Biochemist: What surface does this minibinder cover on its target, the probable GTP-binding protein EngB from an unclassified Bacillota? Here are the starting sequences.

Target: MIDFRQAKFLLSANSQKTFLSDRPIVVIIGRSNAGKSTLVNTLCDNKKLMKVSKEAGRTRLLNYLDIQDKYYLVDAPGYGYAGALNFIDMLAEFFSCVKGKIKAVYLLLDPRRKLQEDDFDLFEMISSYKLNMKIVFSKMDKLNSSERKVAEKVRNTTFSKNEVFYVSSLTKMGIEELRKDIAKSFIA

Binder: EIEVEVELHDGGNFPFFRIKVTDDDTTTTFYAFIDVDDKLVIYDLNSDEFIIVSKDFELEEVE

The predicted pose of the binder on its target:
Amino acid sequence: MIDFRQAKFLLSANSQKTFLSDRPIVVIIGRSNAGKSTLVNTLCDNKKLMKVSKEAGRTRLLNYLDIQDKYYLVDAPGYGYAGALNFIDMLAEFFSCVKGKIKAVYLLLDPRRKLQEDDFDLFEMISSYKLNMKIVFSKMDKLNSSERKVAEKVRNTTFSKNEVFYVSSLTKMGIEELRKDIAKSFIA
Amino acid sequence: EIEVEVELHDGGNFPFFRIKVTDDDTTTTFYAFIDVDDKLVIYDLNSDEFIIVSKDFELEEVE
């Protein structure tokens, strides 16, 4: 059994010298304002696990979380801010270095925001490495009924072939299901 | 003069088409997907609109 409460920050990495690949890896990626650090802390039931940068761009490092000396949960830096060019290059370097160990990529999206070209650039890059991309719609507690219909439309069109999870870090909606899916991905 | 480039991206579990339409010096990008009902859907990035192609239309991918 994977116990996410035992997750510990291990290191921050930004180059081949620091990328670890000796264990199964699950990657979490999200736009800077999608609530990714809060989600990771919620998944691991530890409000202090991820230090949240006060400014976008300060988290240009991959944050490795060790789980039980067996797994790496890797929190990628937020994208869609001033560092977009460096993000893609760094992420491509990471994927090339460790792709054989990546079990799944969980892509965190705020369904209230429309998709932009840099989102599709990221989707294309993940697809080019043949990685298992799973979609996590965050902040579901903030959606009104119209916004929920739009989220469902996006799920049924853009992400029709992907597993999609609906979560709220505030209400804990969907969090246990997401934990179970990440655990399954680690051992698949 | 209108040029159309179509790229298929089917390297994983997120297949899509990128469609670039160039009219003189202006390029517009569209994305196309197959929805849950097996219908072709074209997403216009600029207008943030989804366009559903005819219900009787089915796509066959050519590699």
């Amino acid at each position: 059994m994977i116990d996410f409460r035992q997750a510990k920050f291990l290191l921050s990495a930004n180059s081949q010298k620091t990328f670890l690949s000796d264990r199964p890896i699950v990657v979490i990626i999200g736009r800077s304002n999608a609530g990714k650090s809060t989600l990771v802390n919620t998944l691991c039931d530890n409000k202090k696990l991820m230090k949240v940068s006060k400014e976008a761009g300060r988290t240009r490092l991959l944050n490795y979380l060790d789980i039980q000396d067996k797994y790496y949960l890797v929190d990628a830096p937020g994208y869609g801010y001033a560092g977009a060019l460096n993000f893609i290059d760094m992420l491509a370097e990471f994927f090339s270095c460790v792709k054989g160990k990546i079990k799944a990529v969980y892509l965190l999206l705020d369904p209230r925001r429309k998709l932009q070209e840099d989102d599709f650039d990221l989707f294309e890059m993940i697809s080019s490495y043949k990685l298992n991309m799973k979609i996590v719609f965050s902040k579901m507690d903030k959606l009104n009924s119209s916004e929920r219909k739009v989220a469902e439309k996006v799920r049924n069109t853009t992400f029709s072939k992907n597993e999609v999870f609906y979560v709220s870090s505030l209400t804990k909606m969907g969090i246990e299901e997401l934990r179970k899916d990440i655990a399954k991905s680690f051992i698949a | 003069e209108i040029e159309v480039e179509v790229e298929l991206h089917d390297g994983g579990n997120f297949p899509f088409f990128r469609i670039k339409v160039t009219d003189d010096d202006t390029t517009t990008t569209f994305y196309a997907f197959i929805d849950v009902d097996d219908k072709l859907v074209i997403y216009d990035l600029n207008s943030d609109e989804f366009i559903i192609v005819s219900k009787d239309f089915e796509l066959e991918e050519v590699e």

Structural biologist: Mainly two target helices and their neighbouring loops. One helix presents F120, F123, E124 and S127, the other K153, T157, T158 and F159. The binder lays its strands and loops across this mix of aromatic and polar side chains. All the structures and binding effects here come from computation rather than measurement.

Biochemist: Each step mutates the binder and is compared with the best design so far. Should D38E be considered a downgrade from the start?

Structural biologist: No, it is essentially a lateral move in the prediction. On strand 4, D38 only grazes target K161, while the longer glutamate forms a salt bridge with it. Competition from water may make that pairing worth little. We keep the starting design.

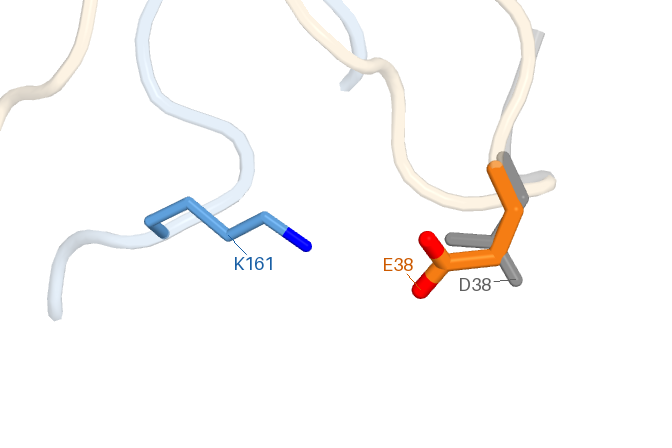
D38E beside target K161, with the old side chain gray, the new one orange and target residues blue. The close-ups each come from a single predicted structure, whose polar contacts are dashed; the text follows the consensus of the predictions, so the two can differ.

Biochemist: Is L8H/I34E/K39E an upgrade?

Structural biologist: No, it is a predicted downgrade, and we drop it. L8 and K39 have no steady target contact, while I34 on strand 3 hydrogen-bonds through its backbone to target S160. The variant has no reliable placement on the target, so contacts cannot identify the cause.

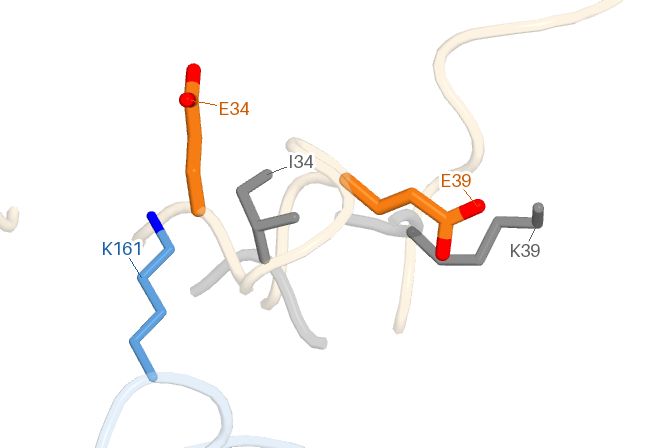
I34E and K39E, with target K161.

Biochemist: What happens to binding with F33P?

Structural biologist: It is predicted to deteriorate. F33, on strand 3, rests against target F120, T157 and T158, spanning both helices. Proline removes that ring and a backbone NH, probably disturbing the strand too. No dependable binding mode emerges, and F33 stays.

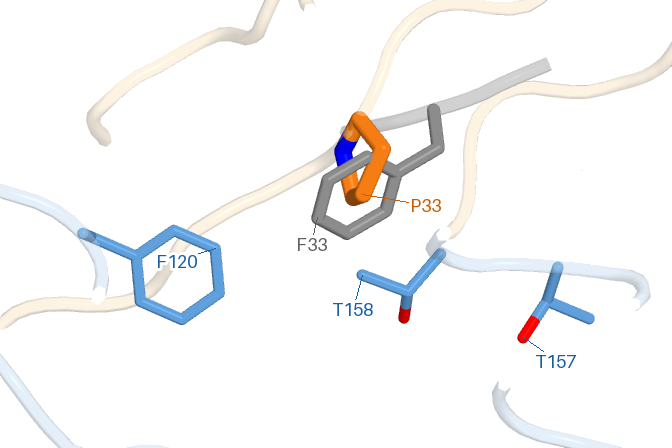
F33P, with target F120, T157 and T158.

Biochemist: Does E7H make the binder less sticky?

Structural biologist: No, it is expected to be about equally sticky. E7 on strand 1 sits near target E124, another negative charge. Histidine removes that pairing but makes no lasting contact, which suggests the repulsion costs little. We don't keep it.

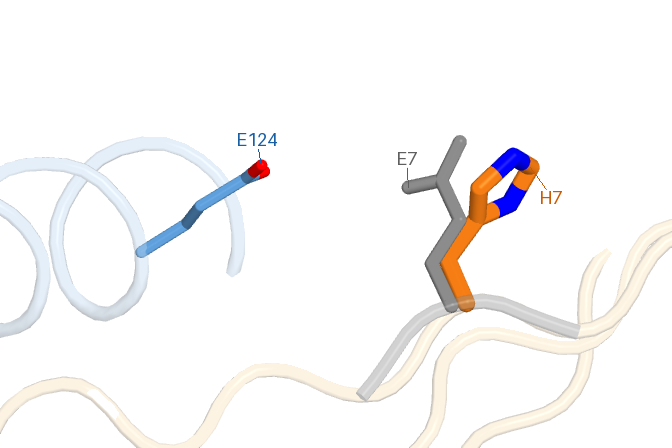
E7H, with target E124.

Biochemist: Would D10Q count as a downgrade?

Structural biologist: No, predicted binding is about the same. D10, in a loop, has no steady partner, and glutamine merely brushes target S127. Binder N13 gains contacts with target M133 and N162, but without a clear benefit, so the starting design stands.

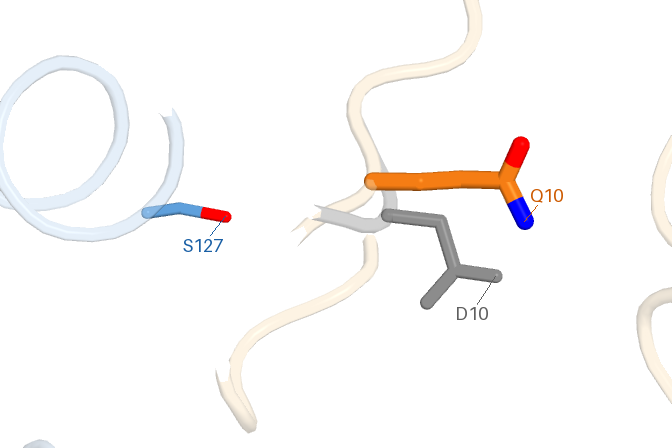
D10Q, with target S127.

Biochemist: Is H9F an upgrade for binding?

Structural biologist: Yes, it is a predicted upgrade. H9 on strand 1 touches target E124 and hydrogen-bonds to it. Phenylalanine gives up the bond but lies against both E124 and S127. Binder F16 also gains contact with target F123, though binder L45 loses target E117. Covering this helix with a nonpolar ring seems worth more than the hydrogen bond. H9F joins the best design so far.

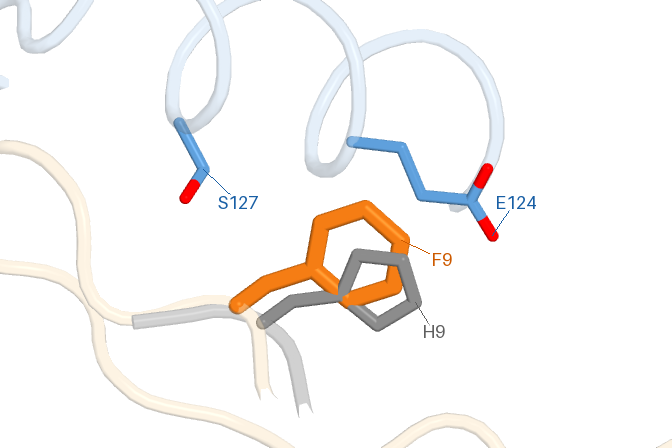
H9F, with target E124 and S127.

Biochemist: What does F16S/Y31L/F33H do to binding?

Structural biologist: Predicted binding deteriorates sharply, so we discard it. F16 on strand 2 covers target F123 and E124. On strand 3, Y31 contacts target F120 and hydrogen-bonds to E124, while F33 meets F120 and T158. With smaller or more polar replacements, the binder has no convincing placement. Lost aromatic packing is a likely reason, but no single mutation can be blamed.

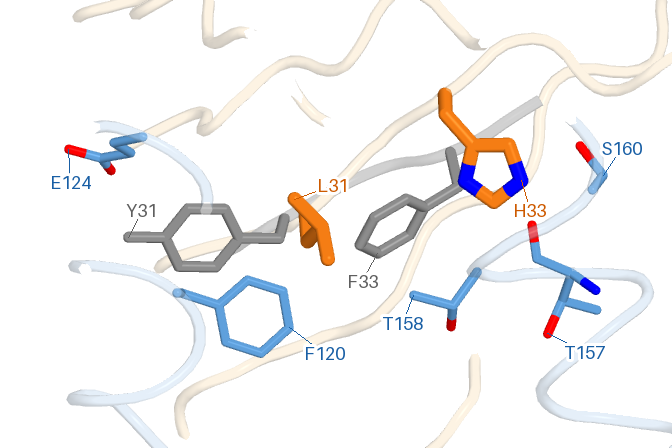
Y31L and F33H, with the variant laid onto the earlier design's pose, beside target F120, E124, T157, T158 and S160.

Biochemist: Is the binder less sticky with D10M/F33Q?

Structural biologist: Yes, far less sticky by prediction, and we leave it behind. D10 only skims target S127, whereas F33 sits against target F120 and T158. The variant's position is uncertain. Since position 10 tolerates glutamine, I suspect the polar replacement for F33, although methionine's effect isn't isolated.

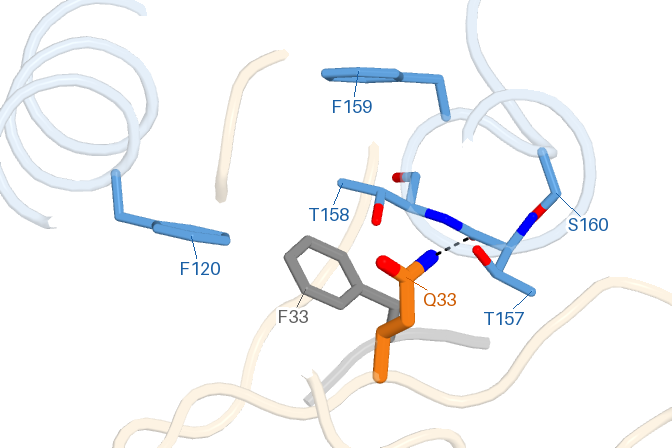
F33Q, with target F120, T157, T158, F159 and S160.

Biochemist: Should F50Y be considered a downgrade?

Structural biologist: No, it is a predicted upgrade. F50 on strand 5 lies against target K153 and T157. Tyrosine preserves that packing, and its hydroxyl allows a hydrogen bond to target T158. Adding a polar partner without sacrificing the ring probably explains the gain. We carry F50Y forward.

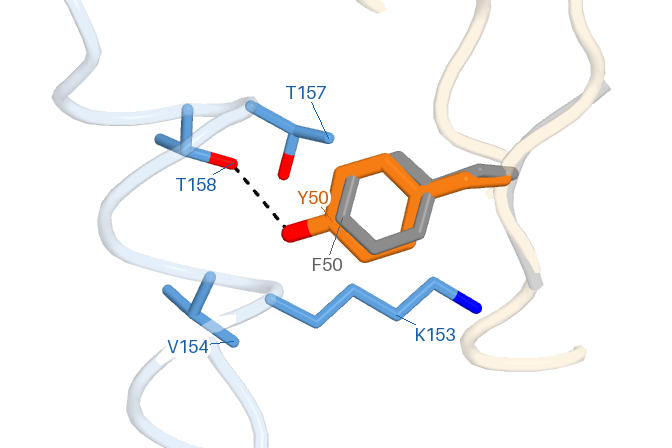
F50Y, with target K153, V154, T157 and T158.

Biochemist: Is F14I an upgrade on that design?

Structural biologist: No, it is a computed downgrade. F14 reaches from a loop into a largely hydrophobic patch formed by target F123, M133, T158, F159 and N162. Isoleucine loses T158 while keeping the rest. The shorter, branched side chain probably fills the space less well, so F14 stays.

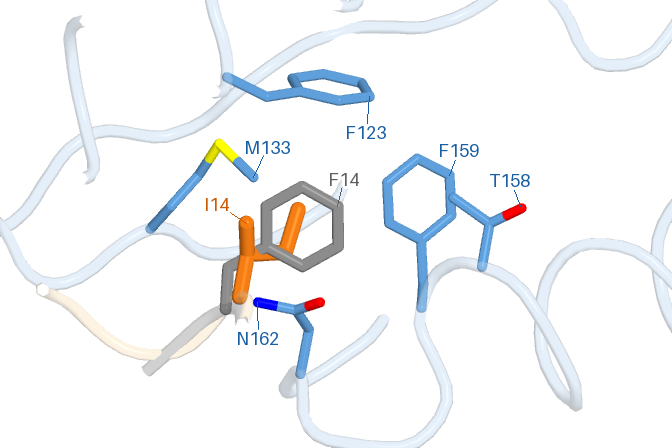
F14I, with target F123, M133, T158, F159 and N162.

Biochemist: What happens with F14I/V41S?

Structural biologist: Binding is expected to deteriorate. Here isoleucine loses both target F123 and T158. V41 on strand 4 has no steady contact at this stage, and serine just grazes target T157. F14I alone is also unfavourable, making it the likelier cause. We don't adopt the pair.

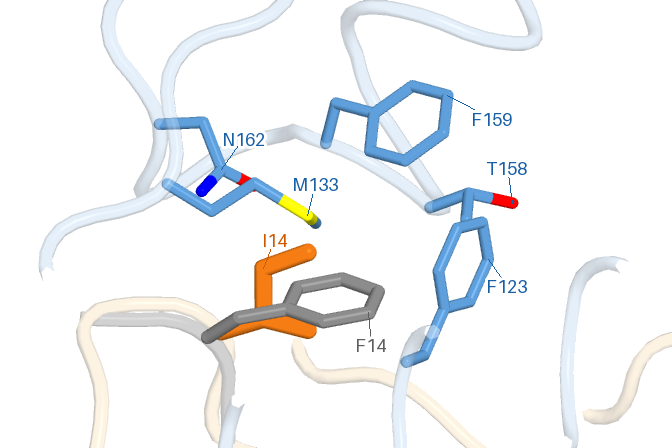
F14I in the double mutant, with target F123, M133, T158, F159 and N162.

Biochemist: With F9 and Y50 in place, does F33P make the binder less sticky?

Structural biologist: Yes, much less sticky in the prediction. The ring against target F120 and T158 is gone, and no trustworthy complex emerges. The gains elsewhere apparently cannot compensate, so we retain F33.

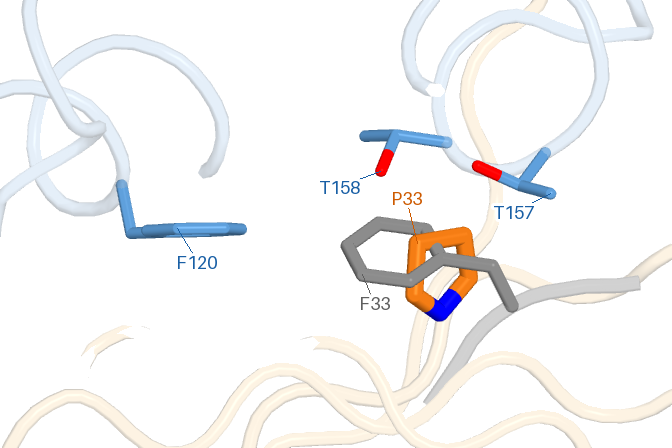
F33P, with target F120, T157 and T158.

Biochemist: Is L8H by itself a downgrade?

Structural biologist: No, the prediction makes it a lateral move. Neither leucine nor histidine at this strand 1 position steadily touches the target. That suggests L8H alone doesn't account for the loss with L8H/I34E/K39E. We keep L8.

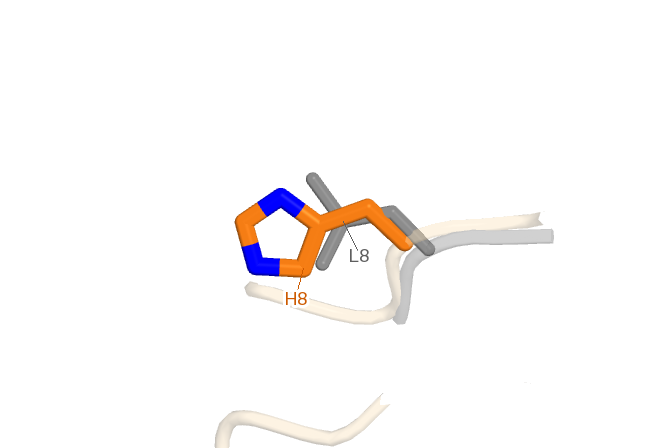
L8H, with no target residue close enough to be drawn.

Biochemist: Is D35N/D48G an upgrade?

Structural biologist: Yes, a predicted upgrade, and both carry forward. On strand 3, asparagine keeps D35's contact with target T157. On strand 5, glycine gives up most of D48's contact with target K114, while binder N46 gains a backbone hydrogen bond to that lysine. Glycine's flexibility or the removal of negative charge may help, but the mutations' contributions can't be separated.

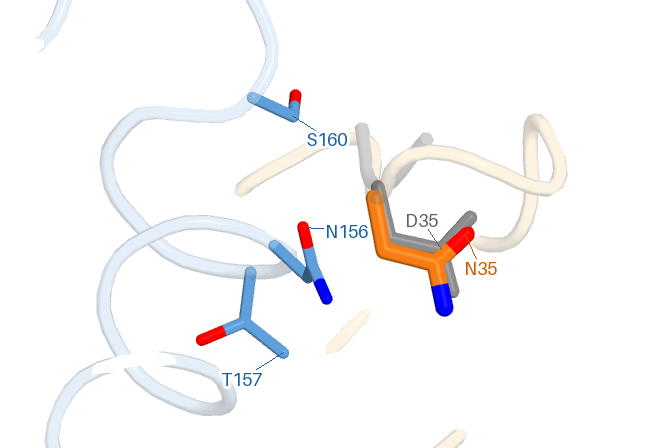
D35N, with target N156, T157 and S160.

Biochemist: What happens to binding with G11L/Y31A?

Structural biologist: It is predicted to deteriorate severely, and neither is kept. G11, in a loop, hydrogen-bonds through its backbone to target S127, and leucine might crowd that close approach. Alanine removes Y31's ring from target F120 and its hydrogen bond to E124. Either could matter, and the variant has no credible placement to tell us more.

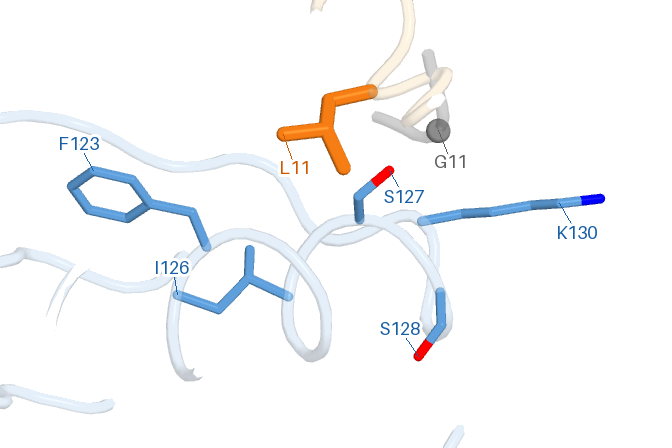
G11L, with the variant laid onto the earlier design's pose, beside target F123, I126, S127, S128 and K130.

Biochemist: Does D23E/I34E/V41S make the binder less sticky?

Structural biologist: No, it is predicted to become stickier, and we keep all three. Position 23 on strand 2 has no steady contact either way. I34 touches target K161 and bonds through its backbone to S160, whereas E34 only brushes K161. S41 settles against target T157, which V41 isn't steadily touching.

The neighbours shift too. Binder N35 moves from target T157 to S160, and binder V36 switches its backbone hydrogen bond from target N156 to S160 and gains contact with K161. This rearrangement may suit the polar surface, but no mutation earns individual credit. I34E and V41S each appear in an earlier unfavourable combination, so a group's result need not apply to every member.

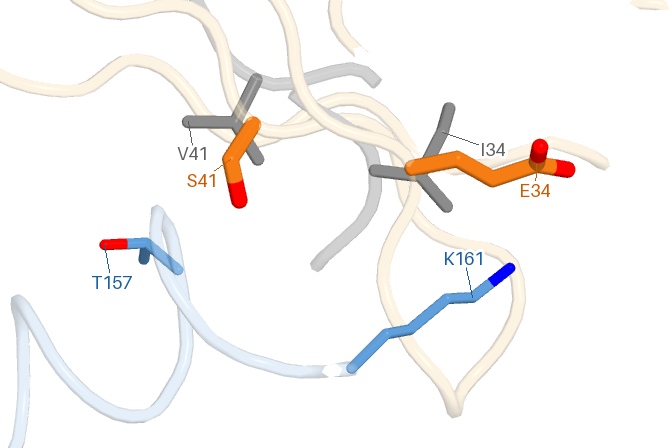
I34E and V41S, with target T157 and K161.

Biochemist: Should F14I/F33P/E63N be considered a downgrade?

Structural biologist: Yes, a large predicted downgrade, which we reject. E63, at the binder's end, has no steady target contact. F14 and F33, however, sit against the target's hydrophobic surface, and each of their replacements is unfavourable alone. That probably explains why no reliable complex emerges.

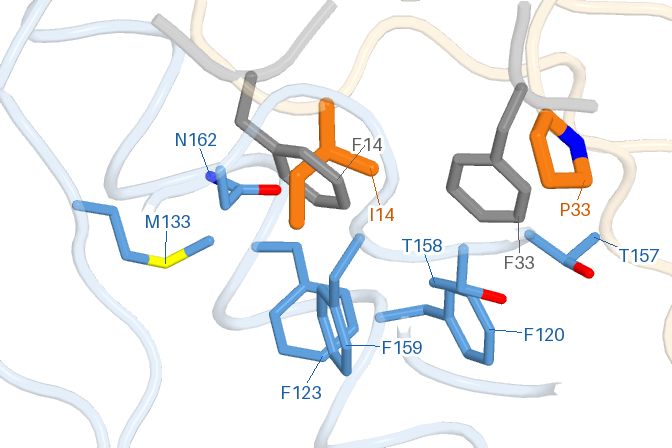
F14I and F33P, with target F120, F123, M133, T157, T158, F159 and N162.

Biochemist: Which design is best overall?

Structural biologist: The one carrying H9F/D23E/I34E/D35N/V41S/D48G/F50Y. It is predicted to bind far better than the start, with a confidently modelled interface.

Final binder: EIEVEVELFDGGNFPFFRIKVTEDDTTTTFYAFENVDDKLSIYDLNSGEYIIVSKDFELEEVE

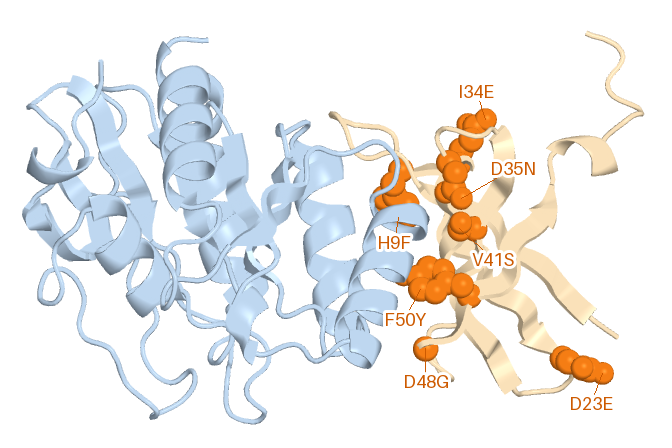
The whole final complex, with the target pale blue, the binder pale orange and side chains that differ from the start as orange spheres.

Biochemist: So what does this target want from a binder?

Structural biologist: The predictions favor aromatic rings across both helices. The clearest cases are binder F14 in the patch around target F123, M133 and F159, F33 against target F120 and T158, F9 over target E124 and S127, and Y50 with a hydrogen bond to target T158. Binder F16, Y31, Y43 and L45 extend that cover, though none is tested alone.

Around the rings, the modelled complex uses polar contacts: binder R18 pairs with target E124, N13 bonds to target N132, and the backbones of G11 and V36 bond to target S127 and S160. Small polar side chains at binder positions 35 and 41 fit, with evidence only from combinations.

The predictions argue against proline at binder position 33, isoleucine at 14, and combinations that strip away the central rings. Adding a peripheral salt bridge or relieving a nearby like charge brings little predicted gain here. What they favor most clearly is keeping the aromatic cover, extending it, and adding a hydrogen bond where the packing survives.